# Design review: a nanobody against an Actinocorallia immunity protein

Target, immunity protein 35 of a polymorphic toxin system from Actinocorallia (possibly a single domain): MSRLEYLEDLGRELAGLGVGARVVSGEVPVLRVENPGPPVLDEVVGCEFGPGGALWFFWVGAGVLLAPVGEVGAARERVALVLAMAEGAES

Starting nanobody, numbered sequentially along the chain: QVQLQESGGGLVQAGGSLRLSCAASGSISSFNMLTWYRQAPGKQREWVATMFGLSTPYYASSVEGRFTLSRDNAKNTVYLQMNSLKPEDTAVYYCNLLSSLKLYWGQGTQVTVSS

Computed backbone of the complex, before any changes:
Amino acid sequence: MSRLEYLEDLGRELAGLGVGARVVSGEVPVLRVENPGPPVLDEVVGCEFGPGGALWFFWVGAGVLLAPVGEVGAARERVALVLAMAEGAES
Amino acid sequence: QVQLQESGGGLVQAGGSLRLSCAASGSISSFNMLTWYRQAPGKQREWVATMFGLSTPYYASSVEGRFTLSRDNAKNTVYLQMNSLKPEDTAVYYCNLLSSLKLYWGQGTQVTVSS
Repeated sequence: MSRLEYLEDLGRELAGLGVGARVVSGEVPVLRVENPGPPVLDEVVGCEFGPGGALWFFWVGAGVLLAPVGEVGAARERVALVLAMAEGAES
Repeated sequence: QVQLQESGGGLVQAGGSLRLSCAASGSISSFNMLTWYRQAPGKQREWVATMFGLSTPYYASSVEGRFTLSRDNAKNTVYLQMNSLKPEDTAVYYCNLLSSLKLYWGQGTQVTVSS
């Protein structure tokens, strides 16, 4: 599967949780995750080789690893957790 | 416009060392990810190493322990120190940089390791 197809899979998993996300295709595909809070918090997920020589989802802005692309459910849970934490931090 | 230029390649005997440089010209707003790939004649491009943001670099198993990726932010330059070189390390080495959602590639630098 291509980097684009992996990002599309993650987008579908997030949609299943009610989290909006859109793939921005092109030479460098990324997944833009919709943040329902303040619009200044746009989160972008990329896909590149990392630990173990596997492709990994990662937060592009922070450079933080999410999960291997073969573990899309783990990536989904990590994205959902980060969004929940960001929402709570406004208090 | 950002342009990447690799340098530091050349001919070296097995067991020797080289240091590759990947220098960015122009304005760079961030270093989100930097990756080295290599491609030998007649082979598919092979991943070598990645640095995500400011974190610890990751390496392909074939080069781990021999190659070290480092960064000099003041010079907008990334280095790949290659030690204990083997003939199978012979390839054109490319760096690529993800910055502000754009992916940049260099032109490549040839590394040739003779036995």

All structures and effects on binding described here are computed estimates, and none has been tested experimentally.

1. N32A/T35H/S55L is predicted to disfavor binding, so the starting design remains the parent. In the binder's CDR1, Asn32 packs against target Val60 and hydrogen-bonds to its backbone, which an alanine side chain cannot do. Binder Thr35 only grazes target Glu48, and Ser55 in CDR2 has no lasting contact. The variant cannot be placed reliably, so the cause is uncertain.

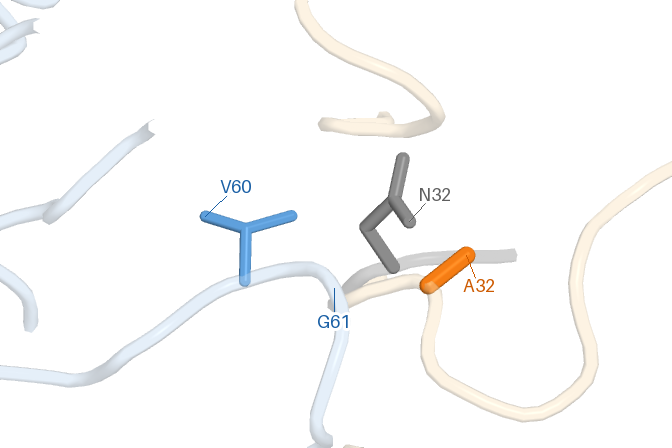
N32A beside target Val60 and Gly61, with the old side chain gray, the new one orange and target residues blue. Each close-up shows one of several predicted models, with close polar atoms joined by dashes; the description keeps to bonds found in a majority of the models.

2. With T35V/T50G/Y58F, the binder is expected to grip much more loosely than the parent, and the variant is dropped. In CDR2, Thr50 hydrogen-bonds to the backbone of target Phe49, while Tyr58 lies against target Gly50, Pro51 and Leu65. All three changes remove a hydroxyl, and losing the Thr50 bond may matter most, though no dependable pose emerges to check this.

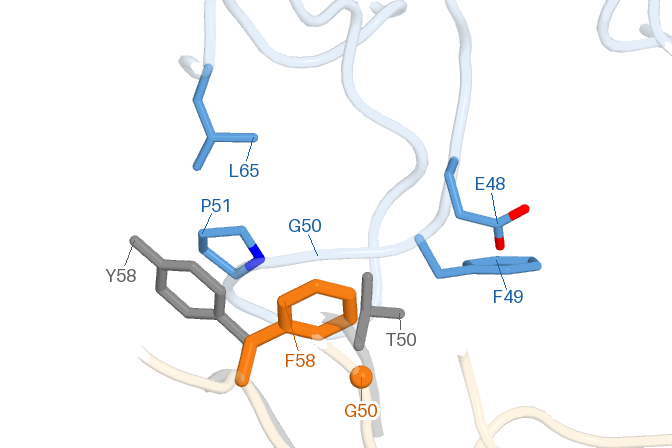
Y58F and T50G, overlaid on the parent's pose, near target Phe49, Gly50, Pro51 and Leu65.

3. For predicted binding, G53S/L98G/L103V is highly detrimental and is discarded. Binder Gly53 only brushes target Gly63. In CDR3, Leu98 covers target Phe58 and Val60, and Leu103 meets target Val28. Shrinking both leucines plausibly leaves these hydrophobic residues uncovered, but the variant's placement is unresolved.

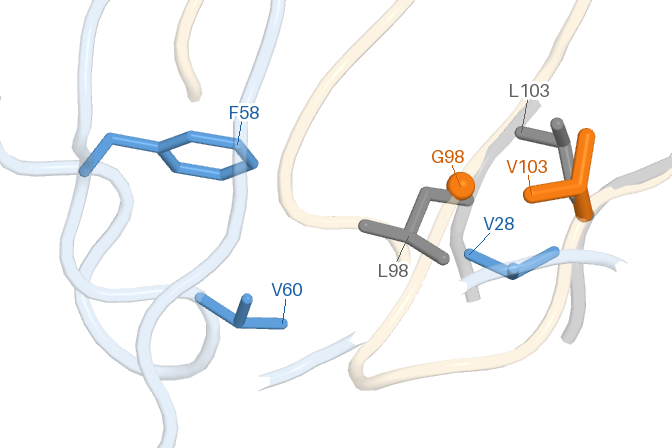
L103V and L98G, overlaid on the parent's pose, near target Val28, Phe58 and Val60.

4. N32V/L98P/L101F gives far poorer predicted binding, and the parent stands. Valine cannot make Asn32's side-chain hydrogen bonds, and phenylalanine adds bulk where binder Leu101 meets target Val44. Proline at 98 may also distort CDR3. With no trustworthy pose, these remain possibilities.

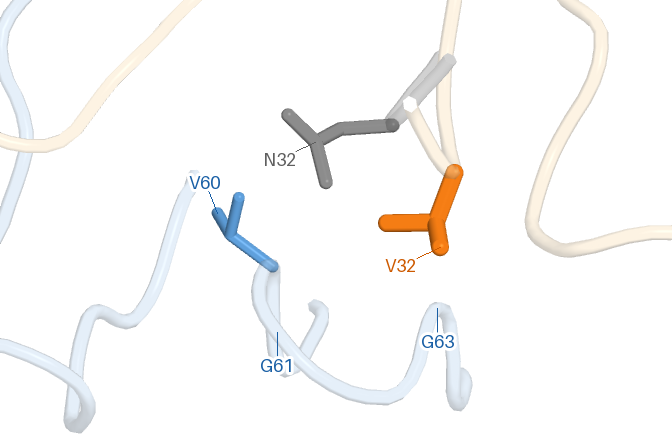
N32V near target Val60, Gly61 and Gly63.

5. N32S/S99D/L103I strongly disfavors binding in the model and is set aside. Serine shortens the binder's reach toward target Val60, and isoleucine reshapes the contact with target Val28. Aspartate adds negative charge, facing an acidic target, at a CDR3 position with no stable contact. The variant finds no convincing placement, and no single change can be blamed.

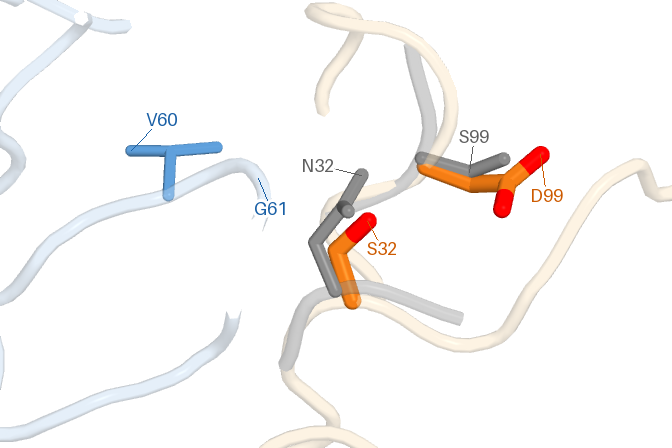
N32S and S99D, overlaid on the parent's pose, with target Val60 and Gly61.

6. Once F52W/Y58F is made, the predicted grip is much weaker than the parent's, so neither change is kept. Binder Phe52 sits among target Glu48, Phe49, Gly50, Phe58 and Leu65, a setting that may be too snug for tryptophan. The binding mode becomes uncertain, and the loss of binder Tyr58's hydroxyl could also contribute.

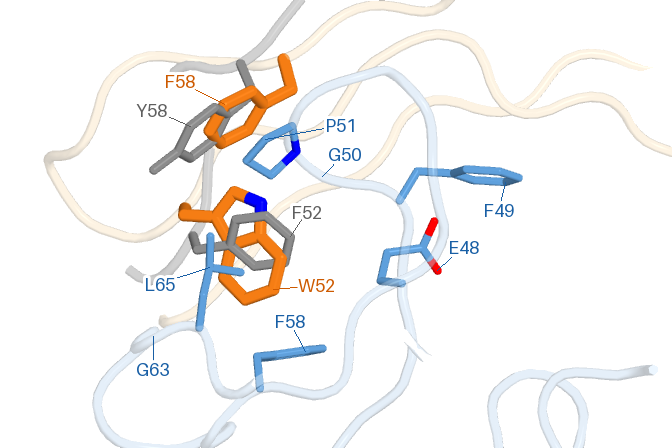
F52W and Y58F near target Glu48, Phe49, Gly50, Pro51, Phe58 and Leu65.

7. As far as modeled binding goes, N32S/L98F/L103D is very harmful and is rejected. Besides shortening Asn32, it puts a rigid ring where binder Leu98 fits against target Phe58 and Val60, and a charge beside nonpolar target Val28. Crowding or charge burial could be responsible, but no reliable pose distinguishes them.

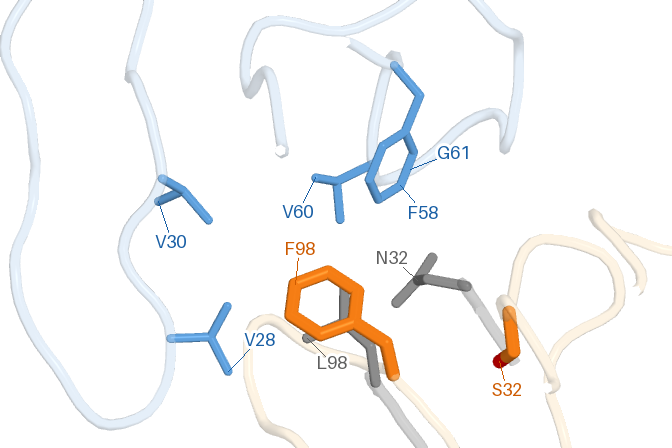
L98F and N32S near target Val28, Val30, Phe58, Val60 and Gly61.

8. N32L/T35N yields much poorer computed binding, leaving the parent unchanged. Leucine resembles Asn32 in size but has no polar group to offer the backbone of target Val60. Asparagine at 35 replaces a compact, partly nonpolar side chain near target Glu48. The complex is too uncertain to separate these effects.

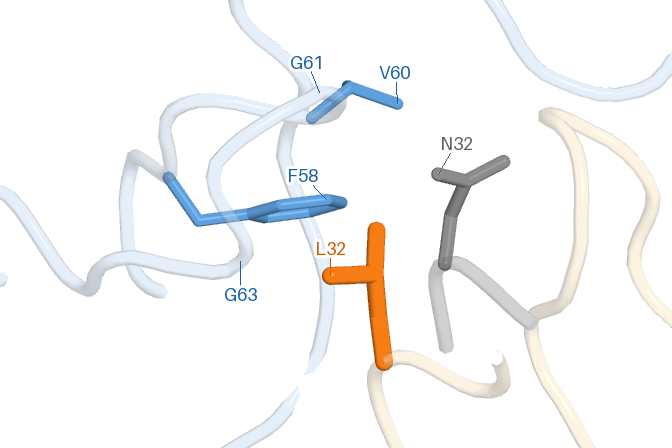
N32L near target Phe58, Val60, Gly61 and Gly63.

9. F31K/Y58W/S100R is predicted to favor binding and becomes the parent. Binder Trp58 keeps the tyrosine's contacts with target Gly50, Pro51 and Leu65, and its larger ring also reaches target Phe58. Binder positions 31 and 100 previously had no lasting contacts. Now Lys31 rests on target Gly61, while Arg100 forms a salt bridge with target Glu43, packs against target Leu41 and makes a backbone hydrogen bond to target Arg32. The pose shifts, pairing framework Arg45 with target Glu27 and bringing binder Thr35 onto target Glu48 and binder Phe52 onto target Val60. Binder Asn32 loses its hold on Val60, and framework Tyr37 its hydrogen bond to target Arg3. Broader packing and complementary charge probably outweigh these losses.

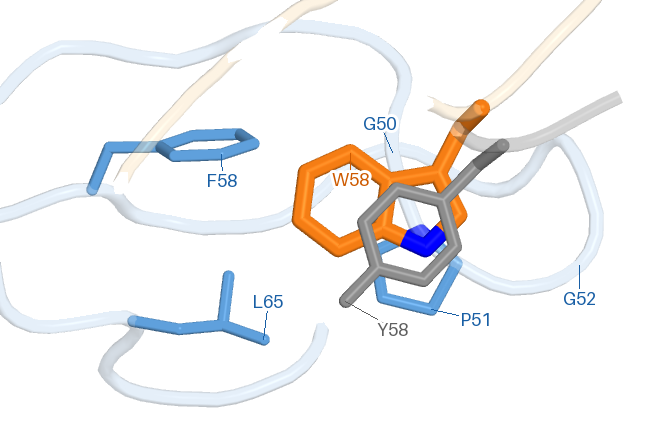
Y58W against target Gly50, Pro51, Phe58 and Leu65.

10. With S30G/N32Y, the binder is expected to hold the target far more loosely than the parent does, and the pair is not kept. Binder Ser30 and Asn32 only skim target Gly63 and Val60, respectively. The variant has no dependable pose, and such marginal contacts do not explain the drop.

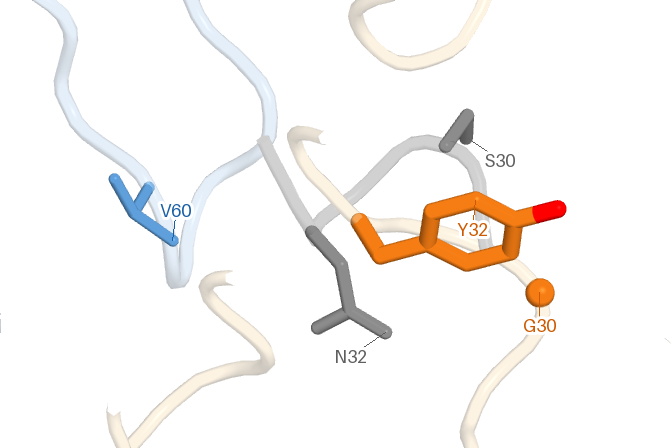
N32Y and S30G, overlaid on the parent's pose, near target Val60.

11. For predicted binding, N96W/R100W is detrimental, and the parent is retained. In CDR3, Trp96 turns a glancing contact with target Val28 into packing. Trp100 lies against target Asp42 but gives up arginine's links to target Glu43, Leu41 and Arg32. Binder Tyr37 regains target Arg3, while Lys31 leaves target Gly61. The added aromatic surface apparently fails to make up for the lost salt bridge and other contacts.

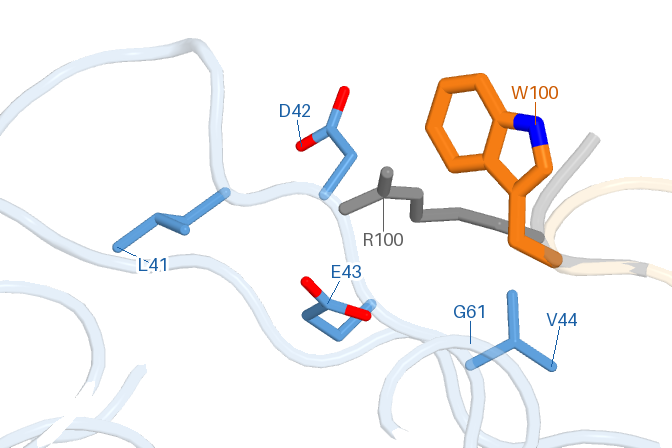
R100W near target Leu41, Asp42, Glu43 and Val44.

12. L101E/L103S brings improved predicted binding and is carried forward. Binder Leu101 had a backbone hydrogen bond to target Arg32, and Glu101 forms a salt bridge with that residue instead. Ser103 still contacts target Val28 despite being smaller. Binder Arg100 loses its bond to Arg32, and Tyr37 its packing on target Glu48. The new charge pair may explain the gain, although it is not tested alone.

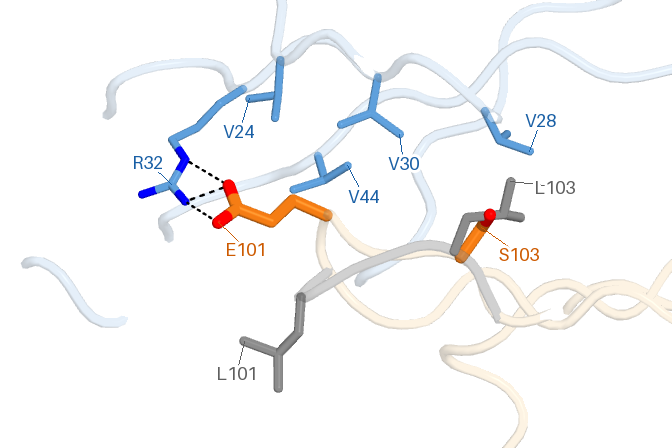
L101E and L103S, with the old binder overlaid on the new pose, near target Val28, Val30 and Arg32.

13. S30G/N32Y, applied to this parent, favors binding in the model and is adopted. Gly30 gives up a faint contact with target Gly63, and Tyr32 just reaches target Val60, where Asn32 no longer held on. Elsewhere, binder Lys31 moves from target Gly61 to Gly63, Tyr37 packs against target Glu48 again, and Leu98 gains target Val44. Binder Glu101 loses its salt bridge and Ser103 its packing. The benefit seems indirect, and the contacts do not clearly account for it. The same pair fares much worse in variant 10, so its effect appears to depend on CDR3 positions 101 and 103.

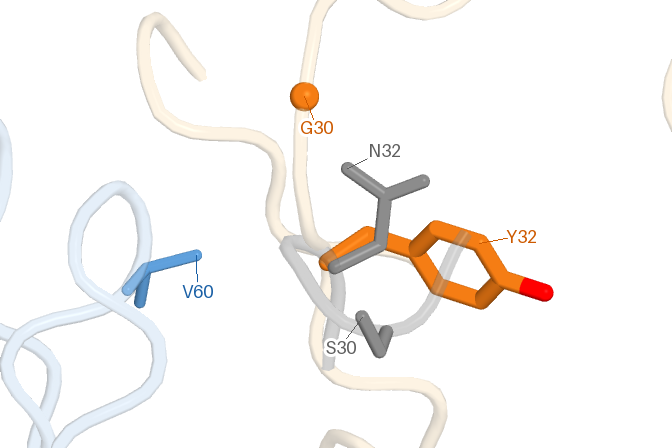
S30G and N32Y, with the old binder overlaid on the new pose, near target Val60.

14. Once F52L/S103G is made, the expected grip is far weaker than the parent's, and the variant is abandoned. Binder Phe52 now spans target Phe58, Val60, Gly63 and Val64, whereas Ser103 hardly reaches target Val28. No reliable pose results, but the smaller, nonplanar leucine is the likelier cause. Together with variant 6, this suggests that the site suits phenylalanine's size and shape.

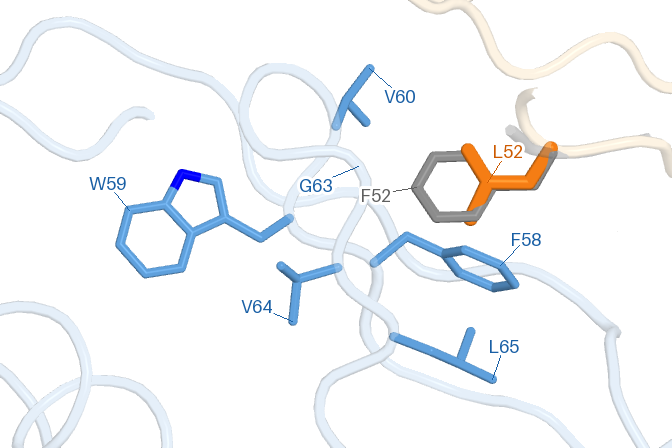
F52L, overlaid on the parent's pose, near target Phe58, Val60, Gly63 and Val64.

15. As far as predicted binding goes, K31V/E101Q/S103M is beneficial and supplies the new parent. Binder Val31 keeps the contact with target Gly63 without carrying a charge. Met103 restores packing against target Val28, as suits a longer nonpolar side chain. Gln101 only grazes target Arg32, losing Glu101's backbone hydrogen bond, but binder Arg100 recovers its own bond to Arg32 and adds packing on target Glu43 and Gly61. The gain may be shared among these adjustments.

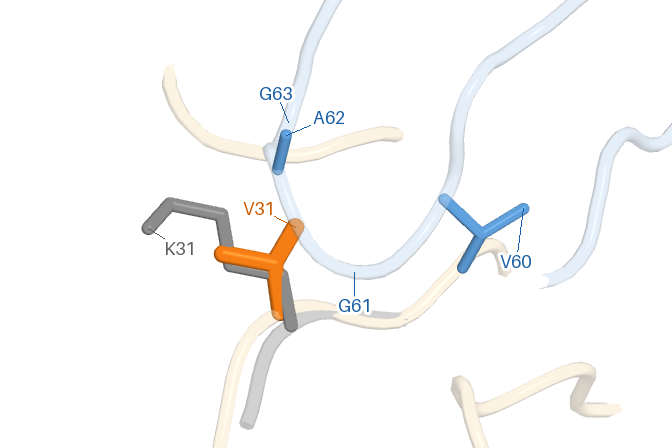
K31V near target Val60, Gly61, Ala62 and Gly63.

16. V31D/M103S leads to far poorer predicted binding and is not retained. It puts a carboxylate where binder Val31 meets target Gly63 and shortens the side chain covering target Val28. The variant cannot be placed with confidence. Earlier parents tolerate Ser103, which casts more suspicion on Asp31, perhaps because it is costly to bury against an acidic target.

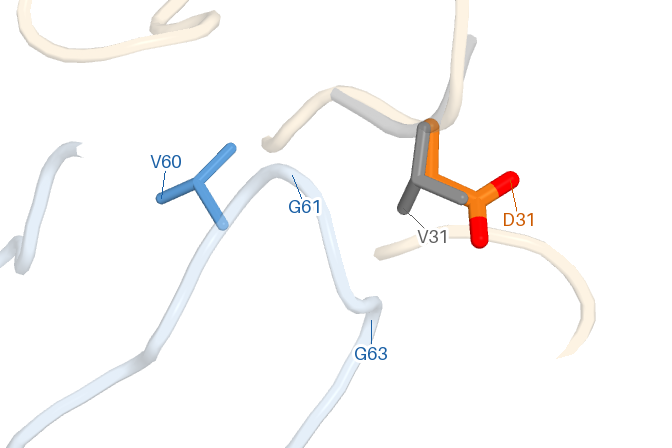
V31D, overlaid on the parent's pose, near target Val60, Gly61 and Gly63.

Variant 15 is the best design overall, with a confidently modeled interface and far better predicted binding than the start. It carries S30G/F31V/N32Y/Y58W/S100R/L101Q/L103M.

Final sequence: QVQLQESGGGLVQAGGSLRLSCAASGSISGVYMLTWYRQAPGKQREWVATMFGLSTPWYASSVEGRFTLSRDNAKNTVYLQMNSLKPEDTAVYYCNLLSRQKMYWGQGTQVTVSS

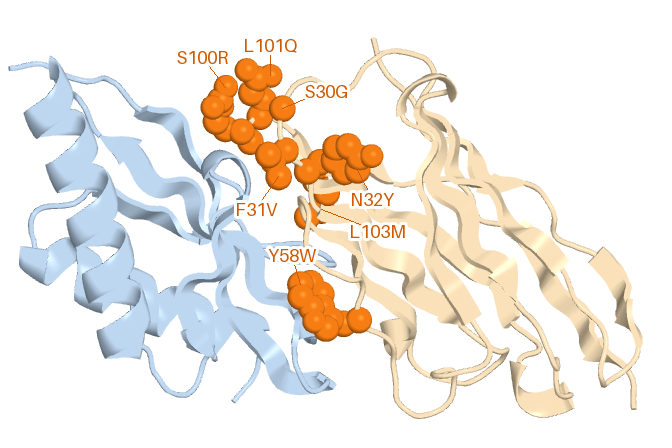
The final complex, with the target pale blue, the binder pale orange and side chains that differ from the start as orange spheres.

The predictions favor hydrophobic coverage of the target's strands and the adjoining Val60. On the binder, that means Phe52 over target Phe58, Val60 and Val64, Trp58 over target Pro51, Phe58 and Leu65, and Leu98 against target Val30, Val44 and Val60. Binder Met33 and framework Trp47 extend this surface. Binder Met103 and framework Tyr37 and Trp105 gather around target Val28, while a compact valine at binder position 31 suits target Gly63.

The favored polar anchors are binder Arg100 with target Glu43, Arg45 with target Glu27, Tyr37 with target Glu48, and Thr50 with the backbone of target Phe49. Binder position 101 need not be charged, and the value of changes at 30 and 32 depends on the rest of the design. The models argue against replacing binder Thr50, Phe52, Leu98 or Arg100, and against aspartate at 31, though each of these cautions rests on variants with several changes.